Interviewer: How does a binder grip a helix where carboxylates sit beside hydrophobic side chains, with charged loops nearby? That is the problem on this bacterial HicA family toxin, from a type II toxin-antitoxin system.

The target is: MGDEYLLARMMRSKAGWGQADLERLYLSFGFDKREGGKHSVYVHPADPRQLRATVARHTSLPTGYVQTAIRLIRLLKEIQSESDP

The starting nanobody is: EVQLLESGGGEVQPGGSLRLSCAASGFTFSEKSMSWYRQAPGKQREWVSIIGSGGTTNYAESVKGRFTISRDNAKNTLYLQMSSLRAEDTAVYYCARDRVLGRNRENFKIELYWGQGTLVTVKP

This is the structural model for those sequences.
Amino acid sequence: MGDEYLLARMMRSKAGWGQADLERLYLSFGFDKREGGKHSVYVHPADPRQLRATVARHTSLPTGYVQTAIRLIRLLKEIQSESDP
Amino acid sequence: EVQLLESGGGEVQPGGSLRLSCAASGFTFSEKSMSWYRQAPGKQREWVSIIGSGGTTNYAESVKGRFTISRDNAKNTLYLQMSSLRAEDTAVYYCARDRVLGRNRENFKIELYWGQGTLVTVKP
């Protein structure tokens, strides 16, 4: 079960979050971390092609990174609801 | 039976636009995520975009900002609006129904149903 509380906090305010916060969020929803150069890469095994994000290694990130995480987690939930007979 | 029929392909100049359509039948369209894939000659089929049942979208990096996926659940139709087309976008484009089997981190399986494809040619 993902960290719904952290997700809700990010949805209320998208500023002030860093790579470590997004890592905690992604890992809590079942994403795997992959090694990257200047970025961390998070992929979800449900669809590694479509559920994939690259996050810069900074302690404070532009809000676009948070917006992407929220969108990917929404997409993940939509996909998982379809697979559950 | 699941049926997917793509249309709207054609020949276009670089920088041009095309709108692809996919007519779907044989399942409850509004409840399923839908995707576009493409396959260039001699290459493996690659994912282009997905739209979830709730309308959430995602795109391959190579098409972000240029392609827009959408759906019309009343018409059981999936769309791909392509703009700023480039020679590397030349491919047969396939409509696909994504079906994810499993919820946990272990051994997710993705079951895809494909259309026949529609050819998009961007002139050099």

Designer: Its CDR2 lies against target Arg71, Leu75 and Glu78, while Ser33 in CDR1 hydrogen-bonds to target Glu82. Numbering runs sequentially along each chain, not by an antibody scheme. All structures and outcomes here are computed, not measured.

Interviewer: What comes of E31S in CDR1 with S53N in CDR2?

Designer: The modelled interface improves, making this mutant the incumbent. Binder Asn53 hydrogen-bonds to target Glu78 and Ser81, where serine only grazed the helix. Position 31 stays peripheral, so asparagine is the likelier contributor, though neither replacement is isolated.

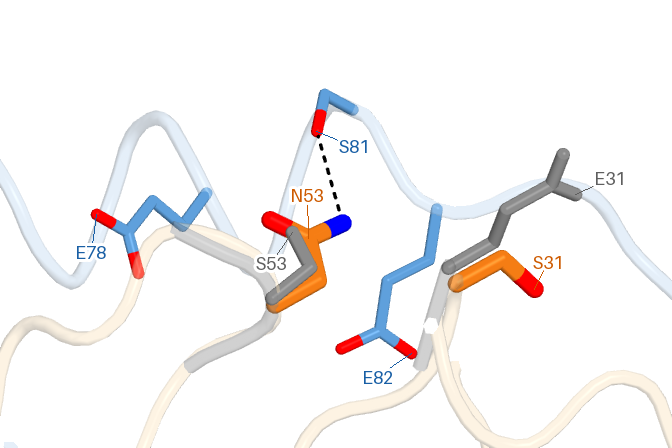
S53N and E31S, with old side chains gray, new ones orange, and target Glu78, Ser81 and Glu82 blue. These views use one predicted model apiece and draw its polar contacts as dashes; the text follows the consensus of the predictions, so the two can differ.

Interviewer: And T57I in CDR2 with R103A in CDR3?

Designer: The modelled interface deteriorates. Ile57 makes a backbone hydrogen bond to target Arg71, while Ala103 gives up faint contacts around target Ser83. Either could be responsible.

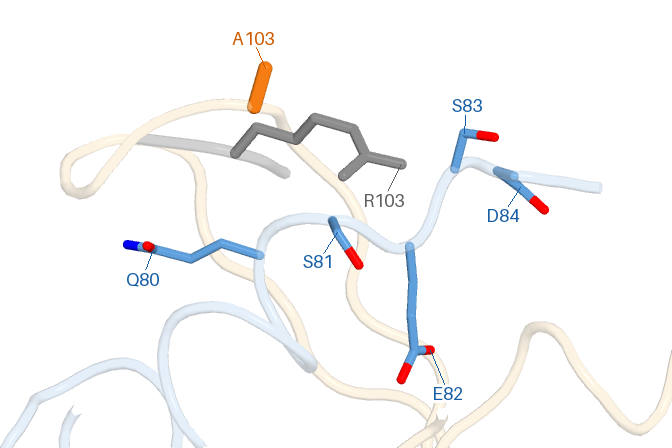
R103A near target Gln80, Ser83 and Asp84.

Interviewer: What about N58Q with R103N?

Designer: Again the modelled interface deteriorates. Gln58 keeps the bond to target Gln50 and reaches target Arg71, but binder Asp98 loses its Gln50 bond and position 103 disengages. The contacts leave the cause unclear.

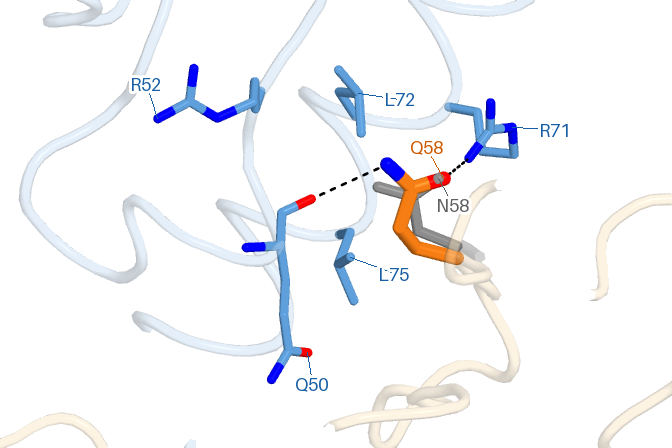
N58Q near target Gln50 and Arg71.

Interviewer: Suppose S31Y accompanies G55W?

Designer: That pair makes the modelled interface deteriorate. Both rings merely brush the target's glutamates, and framework Trp47 loses its packing against target Arg49. The bulk apparently buys nothing.

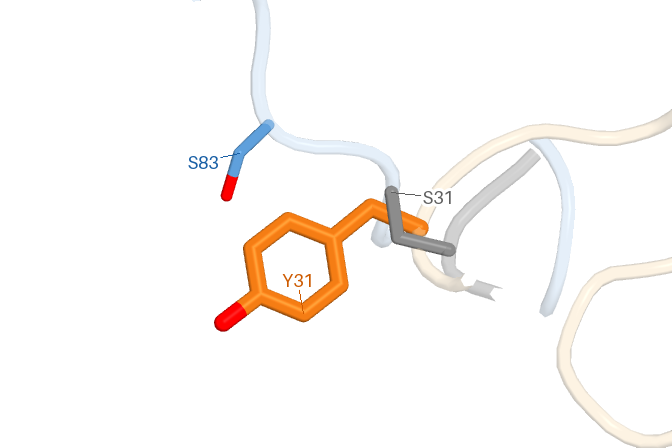
S31Y near target Ser83.

Interviewer: How does S33E fare alone?

Designer: The modelled interface deteriorates sharply, with no reliable pose. Binder Ser33 holds target Glu82 through backbone and side chain. Glutamate probably crowds that spot and sets one negative charge against another.

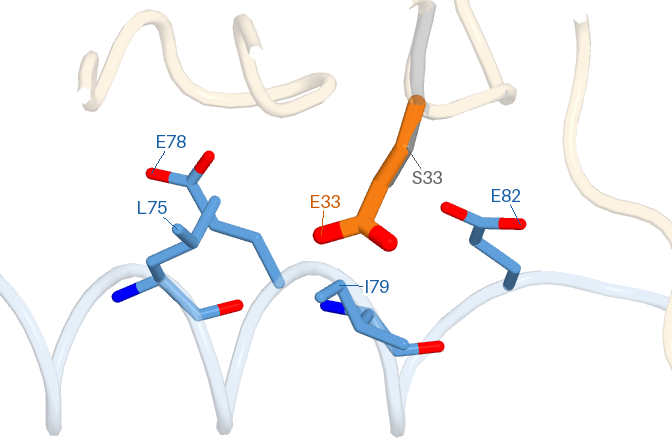
S33E overlaid on the earlier pose, near target Glu78, Ile79 and Glu82.

Interviewer: And F108M with I110V, in CDR3?

Designer: The modelled interface is essentially unchanged, so the incumbent stays. Methionine rests on target Pro45 and Ala46 as phenylalanine did, while the shorter valine only skims Ala46. This patch seems to tolerate different hydrophobic shapes.

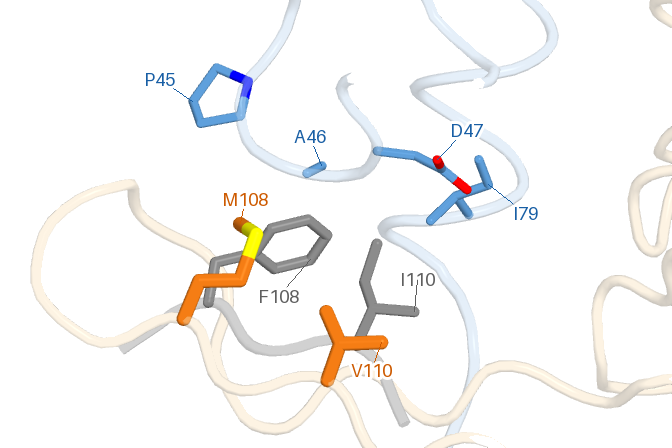
F108M and I110V near target Pro45, Ala46 and Asp47.

Interviewer: What do S33H and T56W do?

Designer: The modelled interface deteriorates severely, leaving no trustworthy placement. Binder Thr56 had bonded to target Glu78 and nestled against Arg71, Arg74 and Leu75. Both replacements trade a small hydroxyl for a ring, plausibly too large here.

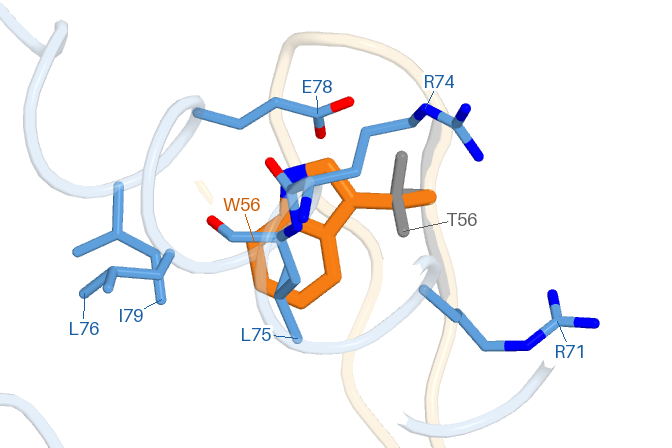
T56W overlaid on the earlier pose, near target Arg71, Arg74, Leu75 and Glu78.

Interviewer: Then K32Y with G54M?

Designer: The modelled interface deteriorates. Tyr32 bonds to target Asp84 and Met54 leans on target Glu78, but binder Ser33 and Asn53 lose their bonds to Glu82 and Ser81, respectively. Those losses may outweigh the gains.

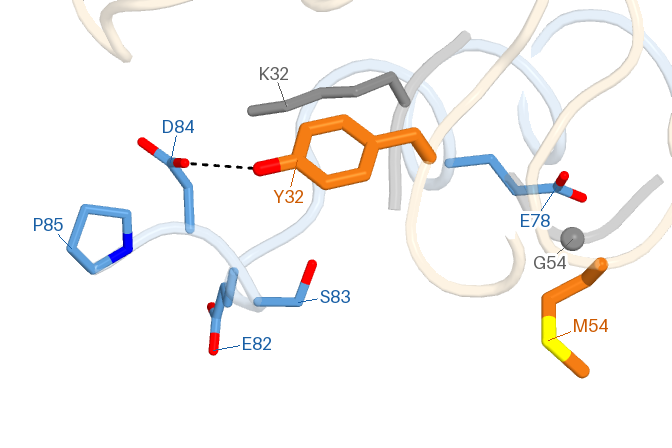
K32Y and G54M near target Glu78, Glu82 and Asp84.

Interviewer: What follows from S31L with G52D?

Designer: A steep deterioration of the modelled interface, without a dependable pose. Binder Gly52 sits by target Leu75 and Glu78, where aspartate could bring crowding and repulsion, although Leu31 may contribute.

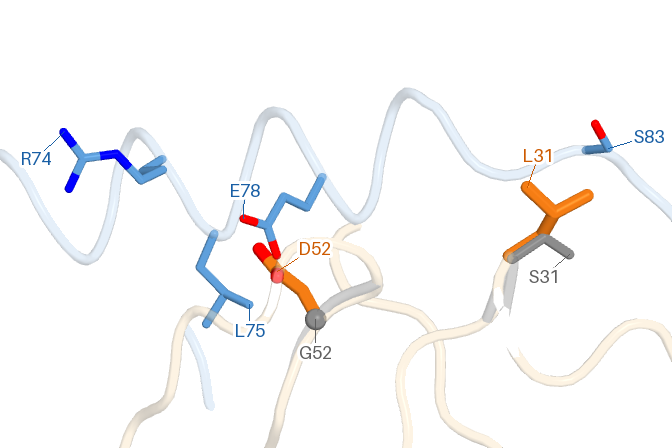
S31L and G52D overlaid on the earlier pose, near target Leu75, Glu78 and Ser83.

Interviewer: How about D98N and L112Y in CDR3?

Designer: The modelled interface improves, and both join the incumbent. Asn98 gives up a bond to target Gln50 but removes a negative charge near target Asp47, plausibly easing repulsion. Tyr112 now brushes Asp47, and binder Lys32 gains a salt bridge to target Asp84. The credit belongs to the pair.

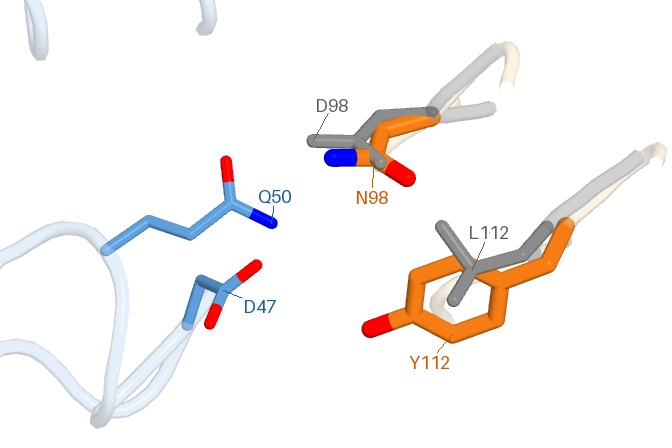
D98N and L112Y near target Asp47 and Gln50.

Interviewer: And N53D with I110D?

Designer: Here the modelled interface deteriorates greatly. Asp53 puts its charge beside target Glu78 and loses the Ser81 bond, while Asp110 abandons target Ala46. A new salt bridge from binder Glu111 to target Arg49 evidently cannot compensate.

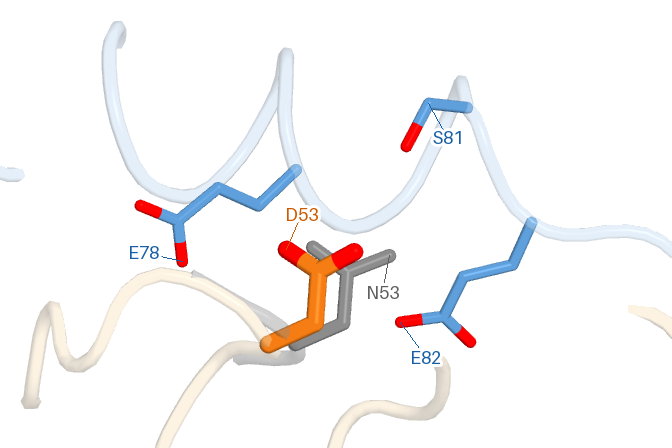
N53D near target Glu78, Ser81 and Glu82.

Interviewer: What of N98Y with R105W?

Designer: This mutant's modelled interface deteriorates. Tyr98 engages target Gln50 and Ile79, and Trp105 finds new packing, but the arginine's salt bridge to target Asp32 disappears. That may cost more than the rings supply.

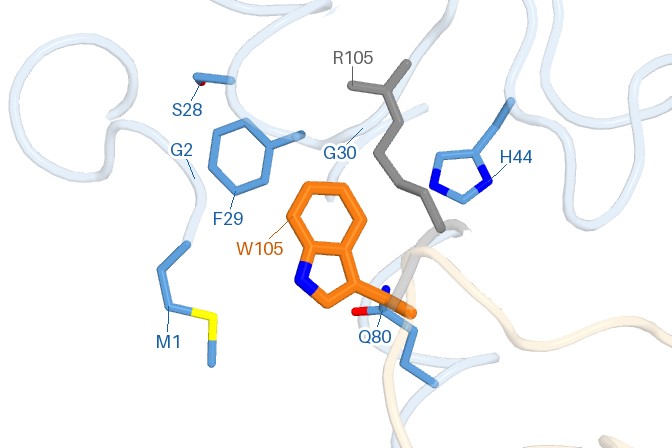
R105W near target Met1, Gly30 and Gln80, with the old binder overlaid on the new pose.

Interviewer: What does R103A do by itself?

Designer: The modelled interface improves, giving a new incumbent. Alanine drops arginine's contacts with target Gln80 and Ser83, yet binder Asn53 gains a bond to target Glu82, and binder Phe108 reaches target Leu76. Perhaps trimming lets the loops settle. This casts suspicion on T57I in the earlier pairing, though the background differs.

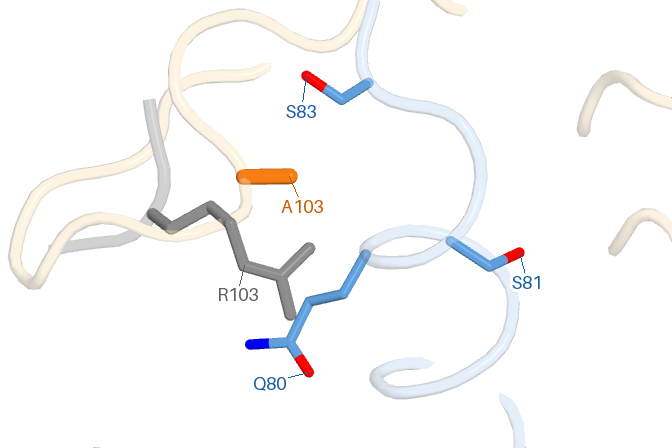
R103A near target Gln80, Ser81 and Ser83.

Interviewer: And N53S with A103R?

Designer: With these reversions, the modelled interface deteriorates. Ser53 lacks asparagine's bonds to target Glu78, Ser81 and Glu82, Arg103 finds no lasting partner, and binder Phe108 leaves target Leu76.

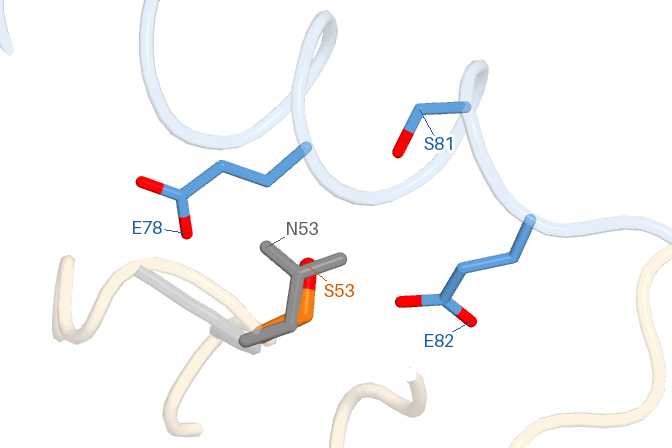
N53S near target Glu78, Ser81 and Glu82.

Interviewer: What happens with G52W?

Designer: The modelled interface deteriorates drastically, and no convincing pose emerges. Since the aspartate mutant behaves similarly, there is probably little room for a side chain against target Leu75 and Glu78.

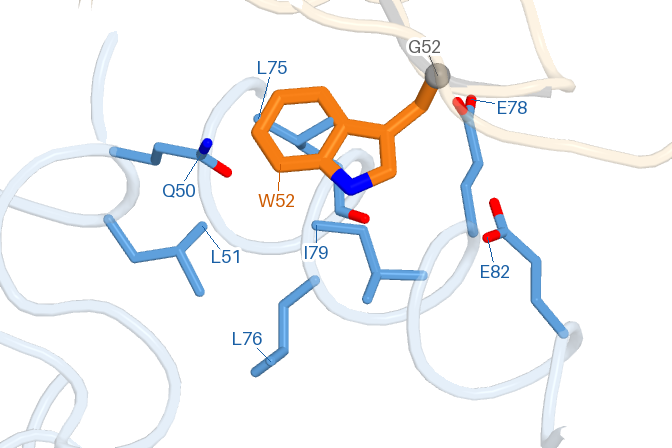
G52W overlaid on the earlier pose, near target Leu75, Glu78 and Ile79.

Interviewer: How do R97Y and R99E fare in CDR3?

Designer: They make the modelled interface deteriorate badly. Binder Arg97 had formed a salt bridge with target Asp84, and Arg99 lay against the same residue. Neither replacement keeps contact, suggesting that this acidic tail prefers positive partners.

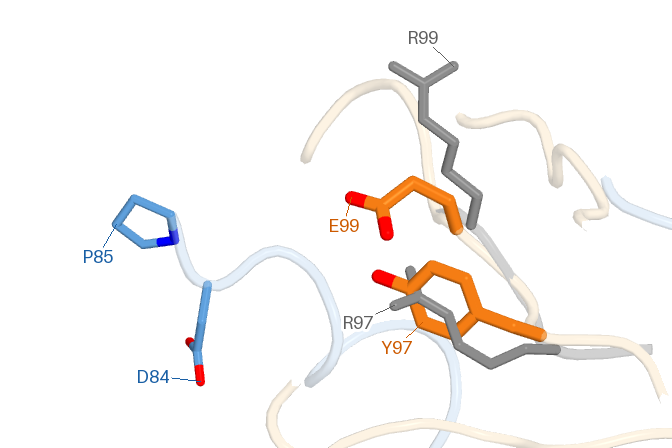
R97Y and R99E near target Asp84 and Pro85.

Interviewer: And G54N?

Designer: The modelled interface deteriorates sharply. The backbone bond to target Glu78 vanishes, the pose shifts, and contacts with target Arg49, Gln50 and Arg71 are lost. Glycine may permit a close approach that side chains disturb, consistent with the methionine mutant.

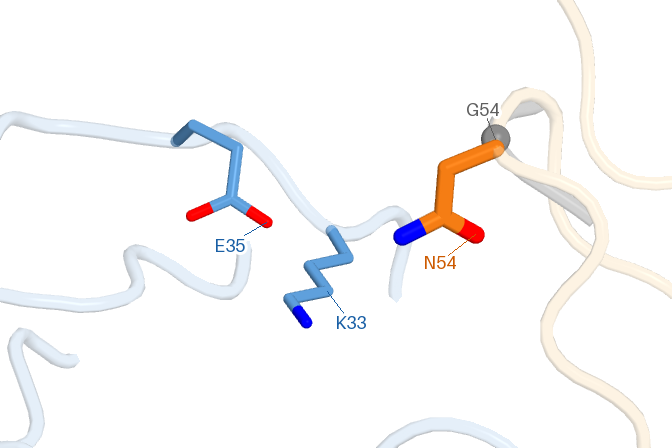
G54N near target Lys33 and Glu35, with the old binder overlaid on the new pose.

Interviewer: Which design stands best overall?

Designer: The one carrying E31S, S53N, D98N, R103A and L112Y. Its interface is confidently predicted and greatly improved over the start.

Its sequence is: EVQLLESGGGEVQPGGSLRLSCAASGFTFSSKSMSWYRQAPGKQREWVSIIGNGGTTNYAESVKGRFTISRDNAKNTLYLQMSSLRAEDTAVYYCARNRVLGANRENFKIEYYWGQGTLVTVKP

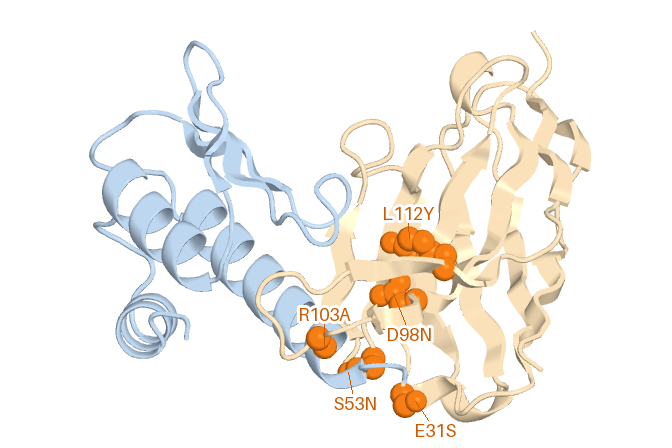
The final complex, with the target pale blue, the binder pale orange, and changed side chains as orange spheres.

Interviewer: So what does this target want from a binder?

Designer: The predictions favor compact, neutral hydrogen-bonding groups facing target Glu78, Ser81 and Glu82: binder Ser33, Asn53 and Thr56, with glycines at 52 and 54. They favor positive Lys32, Arg97 and Arg99 around target Asp84, and neutral Asn98 paired with Tyr112, which ultimately bonds to target Asp47 and Gln50. Binder positions 108 and 110 suit hydrophobic side chains near target Ala46, and 103 does better as alanine than arginine. They disfavor acids facing the target's carboxylates and added bulk where CDR2 meets the helix.